# Fitting a nanobody to the charged and greasy surface of archaeal SRP19

How can a binder cover hydrophobic side chains that lie among charged ones? Burying a greasy patch is favorable, but taking water away from a nearby lysine is costly unless the binder offers a polar partner. This problem arises on the archaeal signal recognition particle 19 kDa protein (SRP19), our target.

Target sequence: MRDHSKWVIWPEYLDARRSRKEGRRVPLNLAIPKPTIKEIIKSAKMLDLNPVYVEDKKYPKNWWASKGLVLVDKKASKEKILKMIAQKIRELRST

Starting nanobody: QVQLVQSGGGLVQAGGSLRLSCAASVRLSDLISIGWYRQAPGKQRELVADIFDGGDINYADSGKGRFTISRDNAKNTVYLQMNRLKPEDTAVYYCHAMGFKGRNPNAWGQGTQVTVSS

Numbering runs sequentially along each chain and follows no antibody scheme. All structures here are models, and every effect on binding is calculated rather than measured.

The target site combines a helical face (Lys38, Ile41, Lys42, Lys45, Met46), a strand (Val52, Tyr53, Val54) and loop residues including Pro51, Glu55, Lys61 and Trp63. The nanobody's CDR2 loop mainly meets the helix, CDR3 follows the strand, and CDR1 touches both. All substitutions are in the nanobody. Each variant is built from and compared with the working design, the best so far.

## 1. M98H and F100M

In CDR3, Met98 packs against the target's Ile41, Pro51, Val52 and Tyr53, and Phe100 against its Tyr53, Lys61 and Trp63. With both replaced, predicted affinity decreases sharply. No reliable binding pose emerges. Polar histidine may suit the greasy patch poorly, but the two effects cannot be separated.

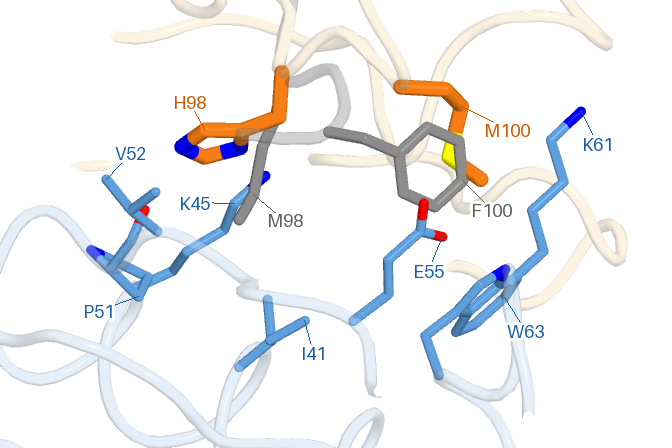
M98H and F100M laid onto the earlier pose near Ile41, Val52 and Trp63, with old side chains gray, new ones orange and target residues blue. These views use one predicted model apiece and draw its polar contacts as dashes; the text follows the consensus of the predictions, so the two can differ.

## 2. N58L

Asn58 in CDR2 rests on the target's Lys42. With leucine here, the modelled interface improves. Leu58 keeps that contact and reaches target Met46, while binder Phe52 gains contact with target Lys45. Methionine and the hydrocarbon stem of lysine probably favor a nonpolar neighbor. N58L enters the working design.

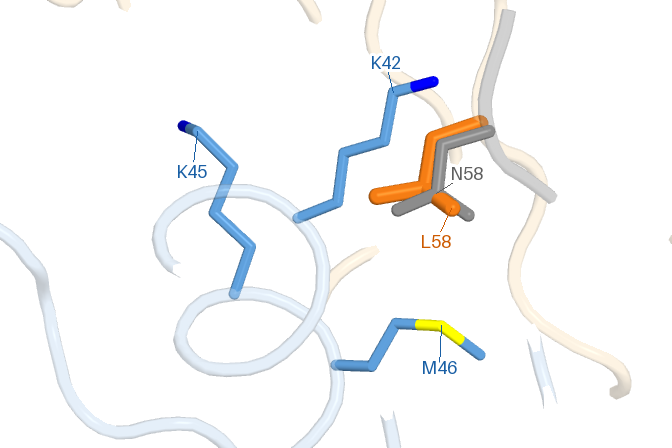
N58L beside target Lys42, Lys45 and Met46.

## 3. S33D

Ser33 in CDR1 only grazes the target's Lys45 in the working design. The aspartate variant is predicted to bind more weakly. Asp33 forms a salt bridge with Lys45, but binder Lys101 and Asn106 lose backbone hydrogen bonds to target Tyr53 and Pro51, respectively. Accommodating the larger side chain may disturb CDR3, costing more than the bridge earns.

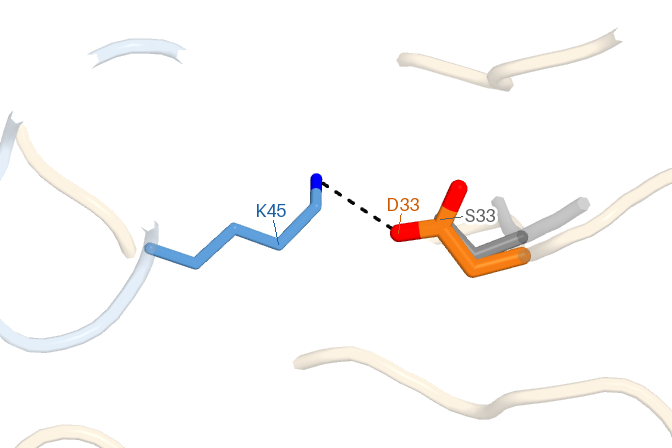
S33D beside target Lys45.

## 4. S33Y and R103M

Ser33, next to target Lys45, becomes tyrosine, and CDR3's Arg103, salt-bridged to target Glu55, becomes methionine. This variant comes out far behind in the prediction. Tyr33 packs on target Ile41 and Lys45, but binder Met98 loses target Ile41 and Pro51, and Met103 finds no stable partner. Crowding and the lost charge pair could both contribute.

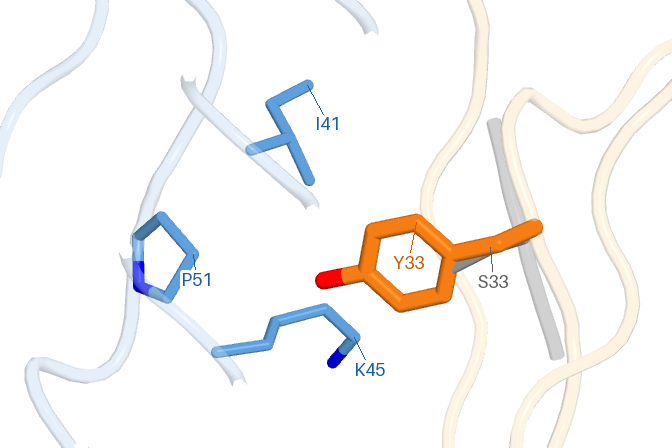
S33Y with target Ile41, Lys45 and Pro51.

## 5. L58N, F100Y and R103Y

Leu58 covers the target's Lys42 and Met46, Phe100 now lies on its Tyr53 and Glu55, and Arg103 pairs with that glutamate. Replacing all three makes the modelled interface deteriorate greatly. The Met46 contact and the salt bridge vanish, and Tyr100 touches target Trp63 instead. Undoing N58L probably explains some of the loss.

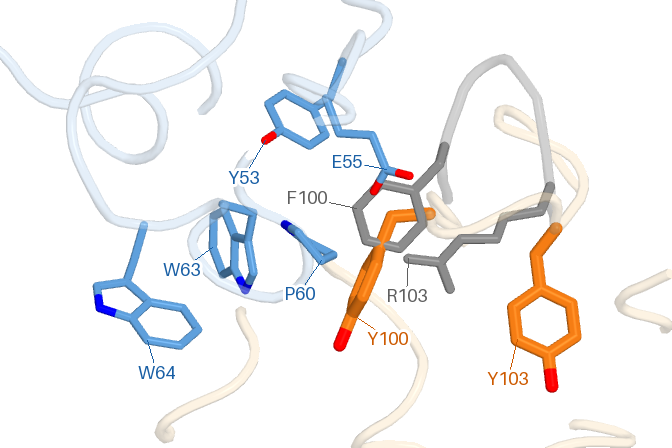
F100Y and R103Y near target Tyr53, Glu55 and Trp63.

## 6. D56E, F100P and P105G

Asp56 in CDR2 bridges the target's Lys38 and Lys42, Phe100 packs on its Tyr53 and Glu55, and Pro105 has no steady partner. Predicted affinity decreases. Glu56 pairs only with Lys38, Pro100 loses contact, and Gly105 merely brushes the strand. Binder Lys101 also loses its backbone bond to Tyr53, perhaps because moving a proline reshapes CDR3.

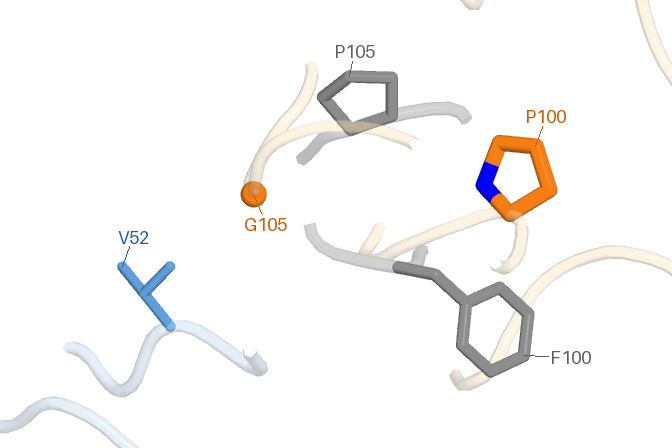
F100P and P105G near target Val52, with the earlier binder laid onto the new pose.

## 7. F100I and K101A

Phe100 contacts the target's Tyr53 and Glu55. Lys101 lies across its Val52, Val54 and Leu71 and bonds to Tyr53, backbone to backbone. The variant comes out ahead in the prediction. Ile100 keeps both contacts, Ala101 keeps only the backbone bond, and binder Ile32 gains target Ile41. Removing a charge from hydrophobic surroundings may help, though neither substitution is tested alone. Both join the working design.

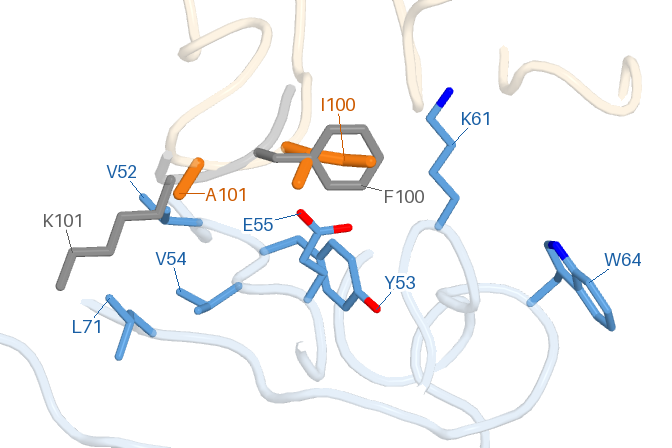
K101A and F100I along target Val52, Tyr53, Val54, Glu55 and Leu71.

## 8. D50S, L58K and G99R

Asp50 in CDR2 forms a salt bridge with the target's Lys45, Leu58 covers its Lys42 and Met46, and Gly99 skims its Tyr53. This combination is predicted to bind far more weakly. The model cannot place it with confidence. Removing an acid and adding two bases near a lysine-rich helix plausibly causes repulsion.

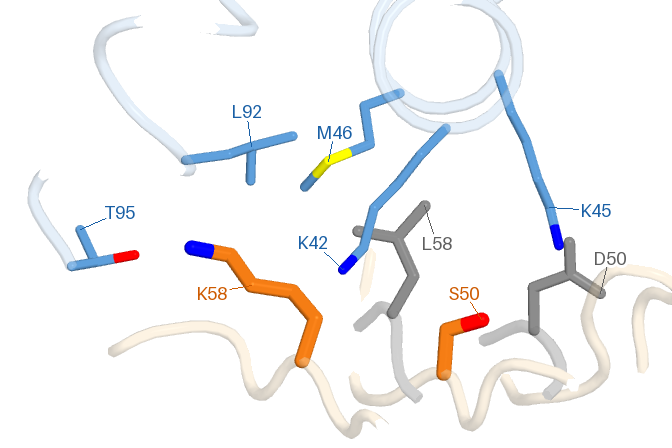
L58K and D50S with target Lys42, Lys45 and Met46.

## 9. M98I

Met98, which touches target Ile41, Pro51, Val52 and Tyr53, now changes alone. The modelled interface deteriorates severely. Ile98 retains just Ile41 and Tyr53, the binder shifts, and its Leu47, Phe52 and Leu58 lose contacts with the helix lysines. Isoleucine is shorter and branches near the backbone, so in this setting it probably cannot copy methionine's flexible reach.

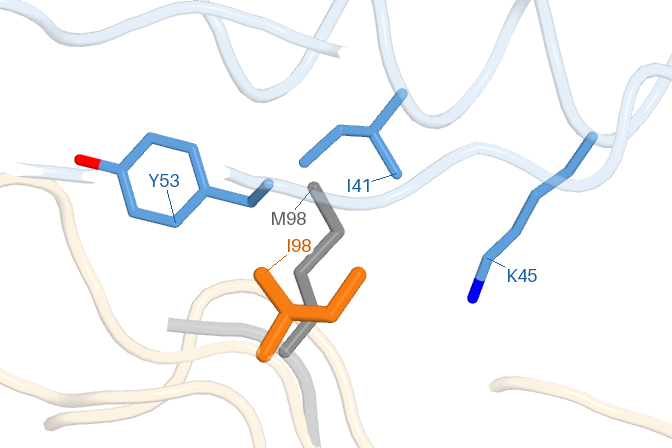
M98I near target Ile41, Lys45 and Tyr53, with the earlier binder laid onto the new pose.

## 10. D50W

Asp50 both packs against and pairs with the target's Lys45. Predicted affinity decreases steeply with tryptophan. The ring still touches Lys45, but the salt bridge is gone and the pose moves. Lost charge, added bulk or both could be responsible.

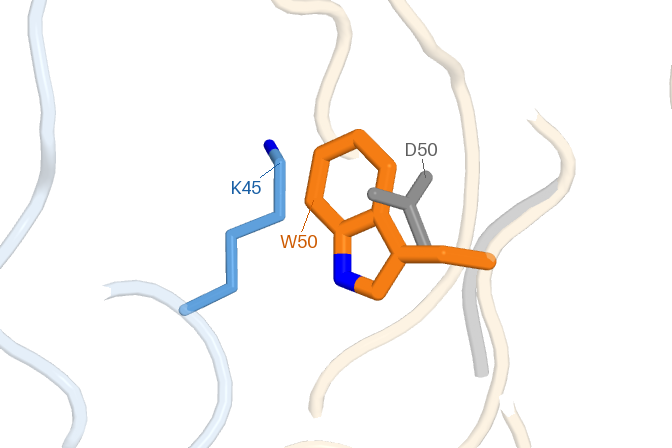
D50W beside target Lys45.

## 11. I32L and M98I

Ile32 in CDR1 shares the target's Ile41 and Tyr53 with Met98 and also touches its Trp63. Changing both leaves predicted affinity about the same. Leu32 keeps these contacts, Ile98 moves to target Lys45, and binder Arg45 and Asp53 gain hydrogen bonds to target Asn50 and Lys38, respectively. Leu32 apparently offsets the cost of M98I, though how is unclear. The working design stays unchanged.

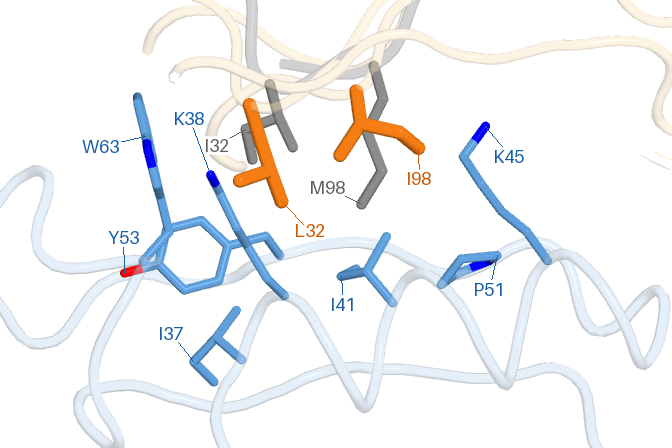
M98I and I32L near target Ile41, Lys45, Tyr53 and Trp63.

## 12. M98I and G102S

Met98 spans the patch from target Ile41 to Tyr53, while Gly102 in CDR3 has no lasting contact. The pair falls well behind in the prediction. Ile98 holds only Ile41, Ser102 finds no partner, and the pose shifts. This resembles M98I alone, suggesting that serine offers no rescue.

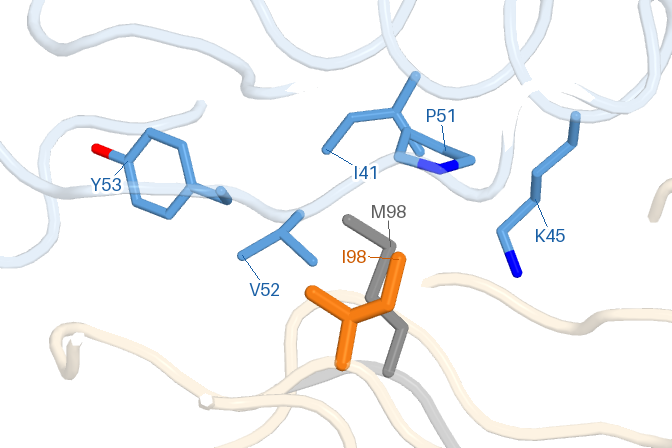
M98I with target Ile41, Lys45, Pro51, Val52 and Tyr53.

## 13. G102S

Gly102, with no consistent target contact, changes by itself. The modelled interface is essentially as good as before. Ser102 hydrogen-bonds to target Glu55, while binder Arg103 trades its salt bridge there for a bond to the backbone of target Pro60. The gains and losses seem to cancel, and the substitution is not kept.

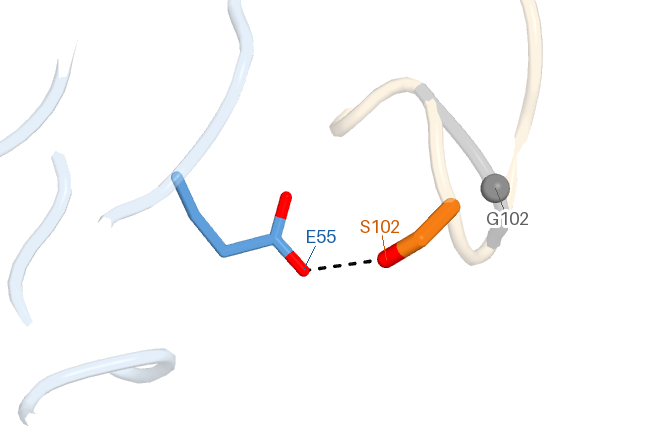
G102S beside target Glu55.

## 14. S33N

Ser33 lies lightly against the target's Lys45. With asparagine, the binder is predicted to bind much more weakly. Asn33 only grazes target Ile41 and Lys45, so the contacts do not explain the drop. Every replacement so far is larger than serine, which suggests limited room.

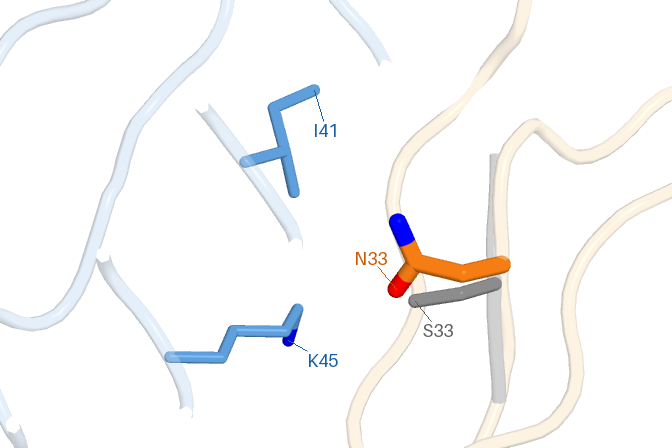
S33N near target Ile41 and Lys45.

## 15. M98L and N104G

Met98 lies on the target's Ile41, Pro51, Val52 and Tyr53, whereas CDR3's Asn104 has no steady partner. Predicted affinity decreases. Leu98 keeps only Ile41, and binder Asn106 loses its bond to Pro51. Leucine may lack the reach, and Gly104, also without contacts, may loosen the loop.

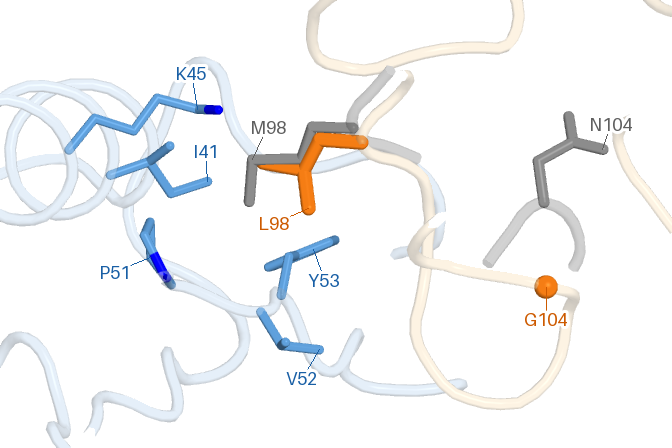
M98L and N104G with target Ile41, Pro51, Val52 and Tyr53.

## 16. D50R, L58T and M98E

Asp50 pairs with the target's Lys45, Leu58 covers its Lys42 and Met46, and Met98 fills the patch around its Ile41. The variant ends up far behind in the prediction. No dependable pose is found. An arginine facing lysine and a glutamate facing hydrophobic residues are both plausible causes.

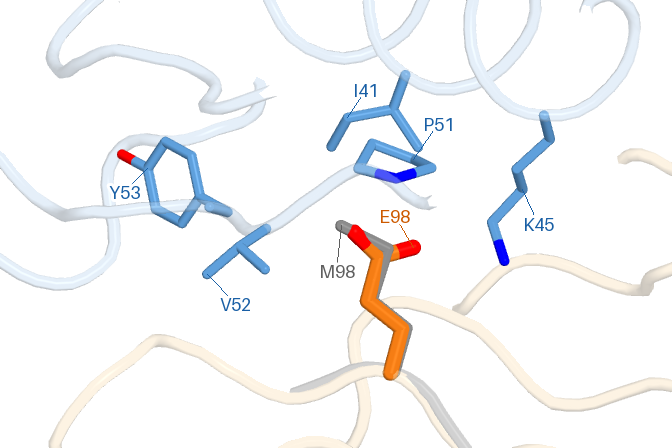
M98E laid onto the earlier pose near target Ile41, Pro51, Val52 and Tyr53.

## 17. D56S, G99S and I100V

Asp56 bridges the target's Lys38 and Lys42, Gly99 brushes its Tyr53, and Ile100 packs on its Tyr53 and Glu55. The modelled interface deteriorates greatly. Ser56 offers just a hydrogen bond to Lys42, Ser99 still skims Tyr53, Val100 loses contact, and binder Ala101 loses its backbone bond. Weakening the hold on both helix and strand probably explains the result.

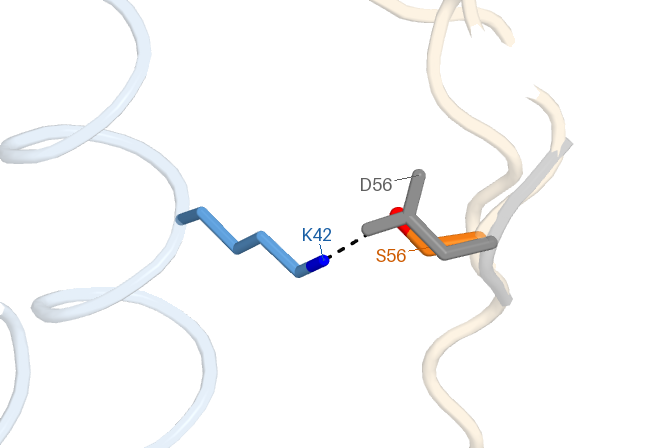
D56S near target Lys42, with the earlier binder laid onto the new pose.

## 18. I32L, I100D and G102S

Ile32 touches the target's Ile41, Tyr53 and Trp63, Ile100 touches its Tyr53 and Glu55, and Gly102 has no steady contact. This variant is predicted to bind more tightly. Leu32 and Asp100 preserve that packing, while Ser102 stays unpartnered. Asp100 also hydrogen-bonds to Glu55's backbone, despite their nearby like charges. Binder Ser29 gains a hydrogen bond to target Lys61, and binder Asp53 to target Lys38 and Trp63. These bonds may outweigh the repulsion, but no single substitution can take the credit. All three are kept.

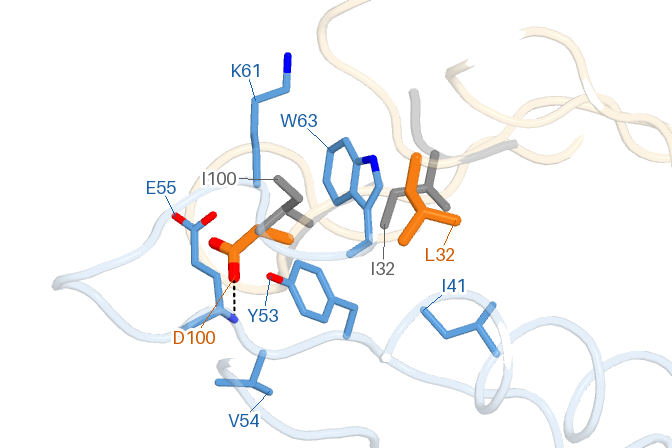
I32L and I100D near target Ile41, Tyr53, Glu55 and Trp63.

## The resulting design

Variant 18 is the best overall, carrying I32L, N58L, F100D, K101A and G102S relative to the start. It comes out far ahead of the starting nanobody in the prediction, with a confidently modelled interface.

Final sequence: QVQLVQSGGGLVQAGGSLRLSCAASVRLSDLLSIGWYRQAPGKQRELVADIFDGGDILYADSGKGRFTISRDNAKNTVYLQMNRLKPEDTAVYYCHAMGDASRNPNAWGQGTQVTVSS

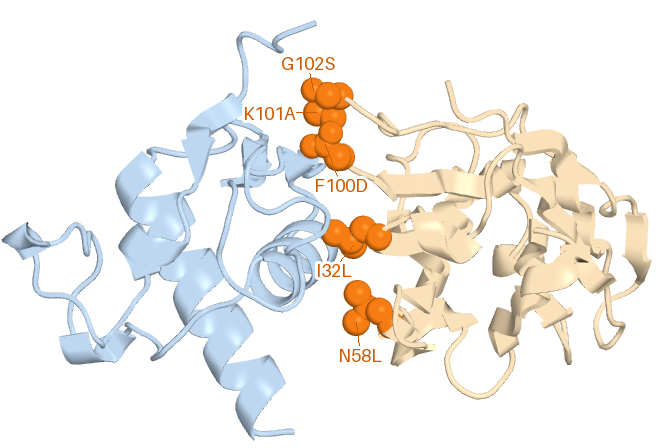
The whole final complex, with the target pale blue, the binder pale orange and side chains that differ from the start as orange spheres.

## What this target wants from a binder

Along the helix, the predictions favor aspartates at binder positions 50 and 56, facing target Lys45 and the Lys38/Lys42 pair. They also favor nonpolar cover: Leu58 on target Met46, with binder Phe52 against the lysines.

Around target Ile41, they favor flexible methionine at binder position 98, beside an aliphatic residue at 32 that also reaches target Tyr53 and Trp63. Isoleucine at 98 is tolerated only alongside Leu32.

Along the strand, the favored designs keep hydrogen bonds from binder positions 101 and 106 to the backbone of target Tyr53 and Pro51, and alanine suffices at 101. Position 100 can hold isoleucine or aspartate in the combinations tried, both staying against target Tyr53 and Glu55. Binder Arg103 pairs with Glu55, though that bridge can be traded for other polar contacts.

The predictions disfavor enlarging binder Ser33, replacing its Asp50, adding positive charge opposite the helix, and gaining one attractive contact at the expense of the backbone bonds that hold CDR3 to the target.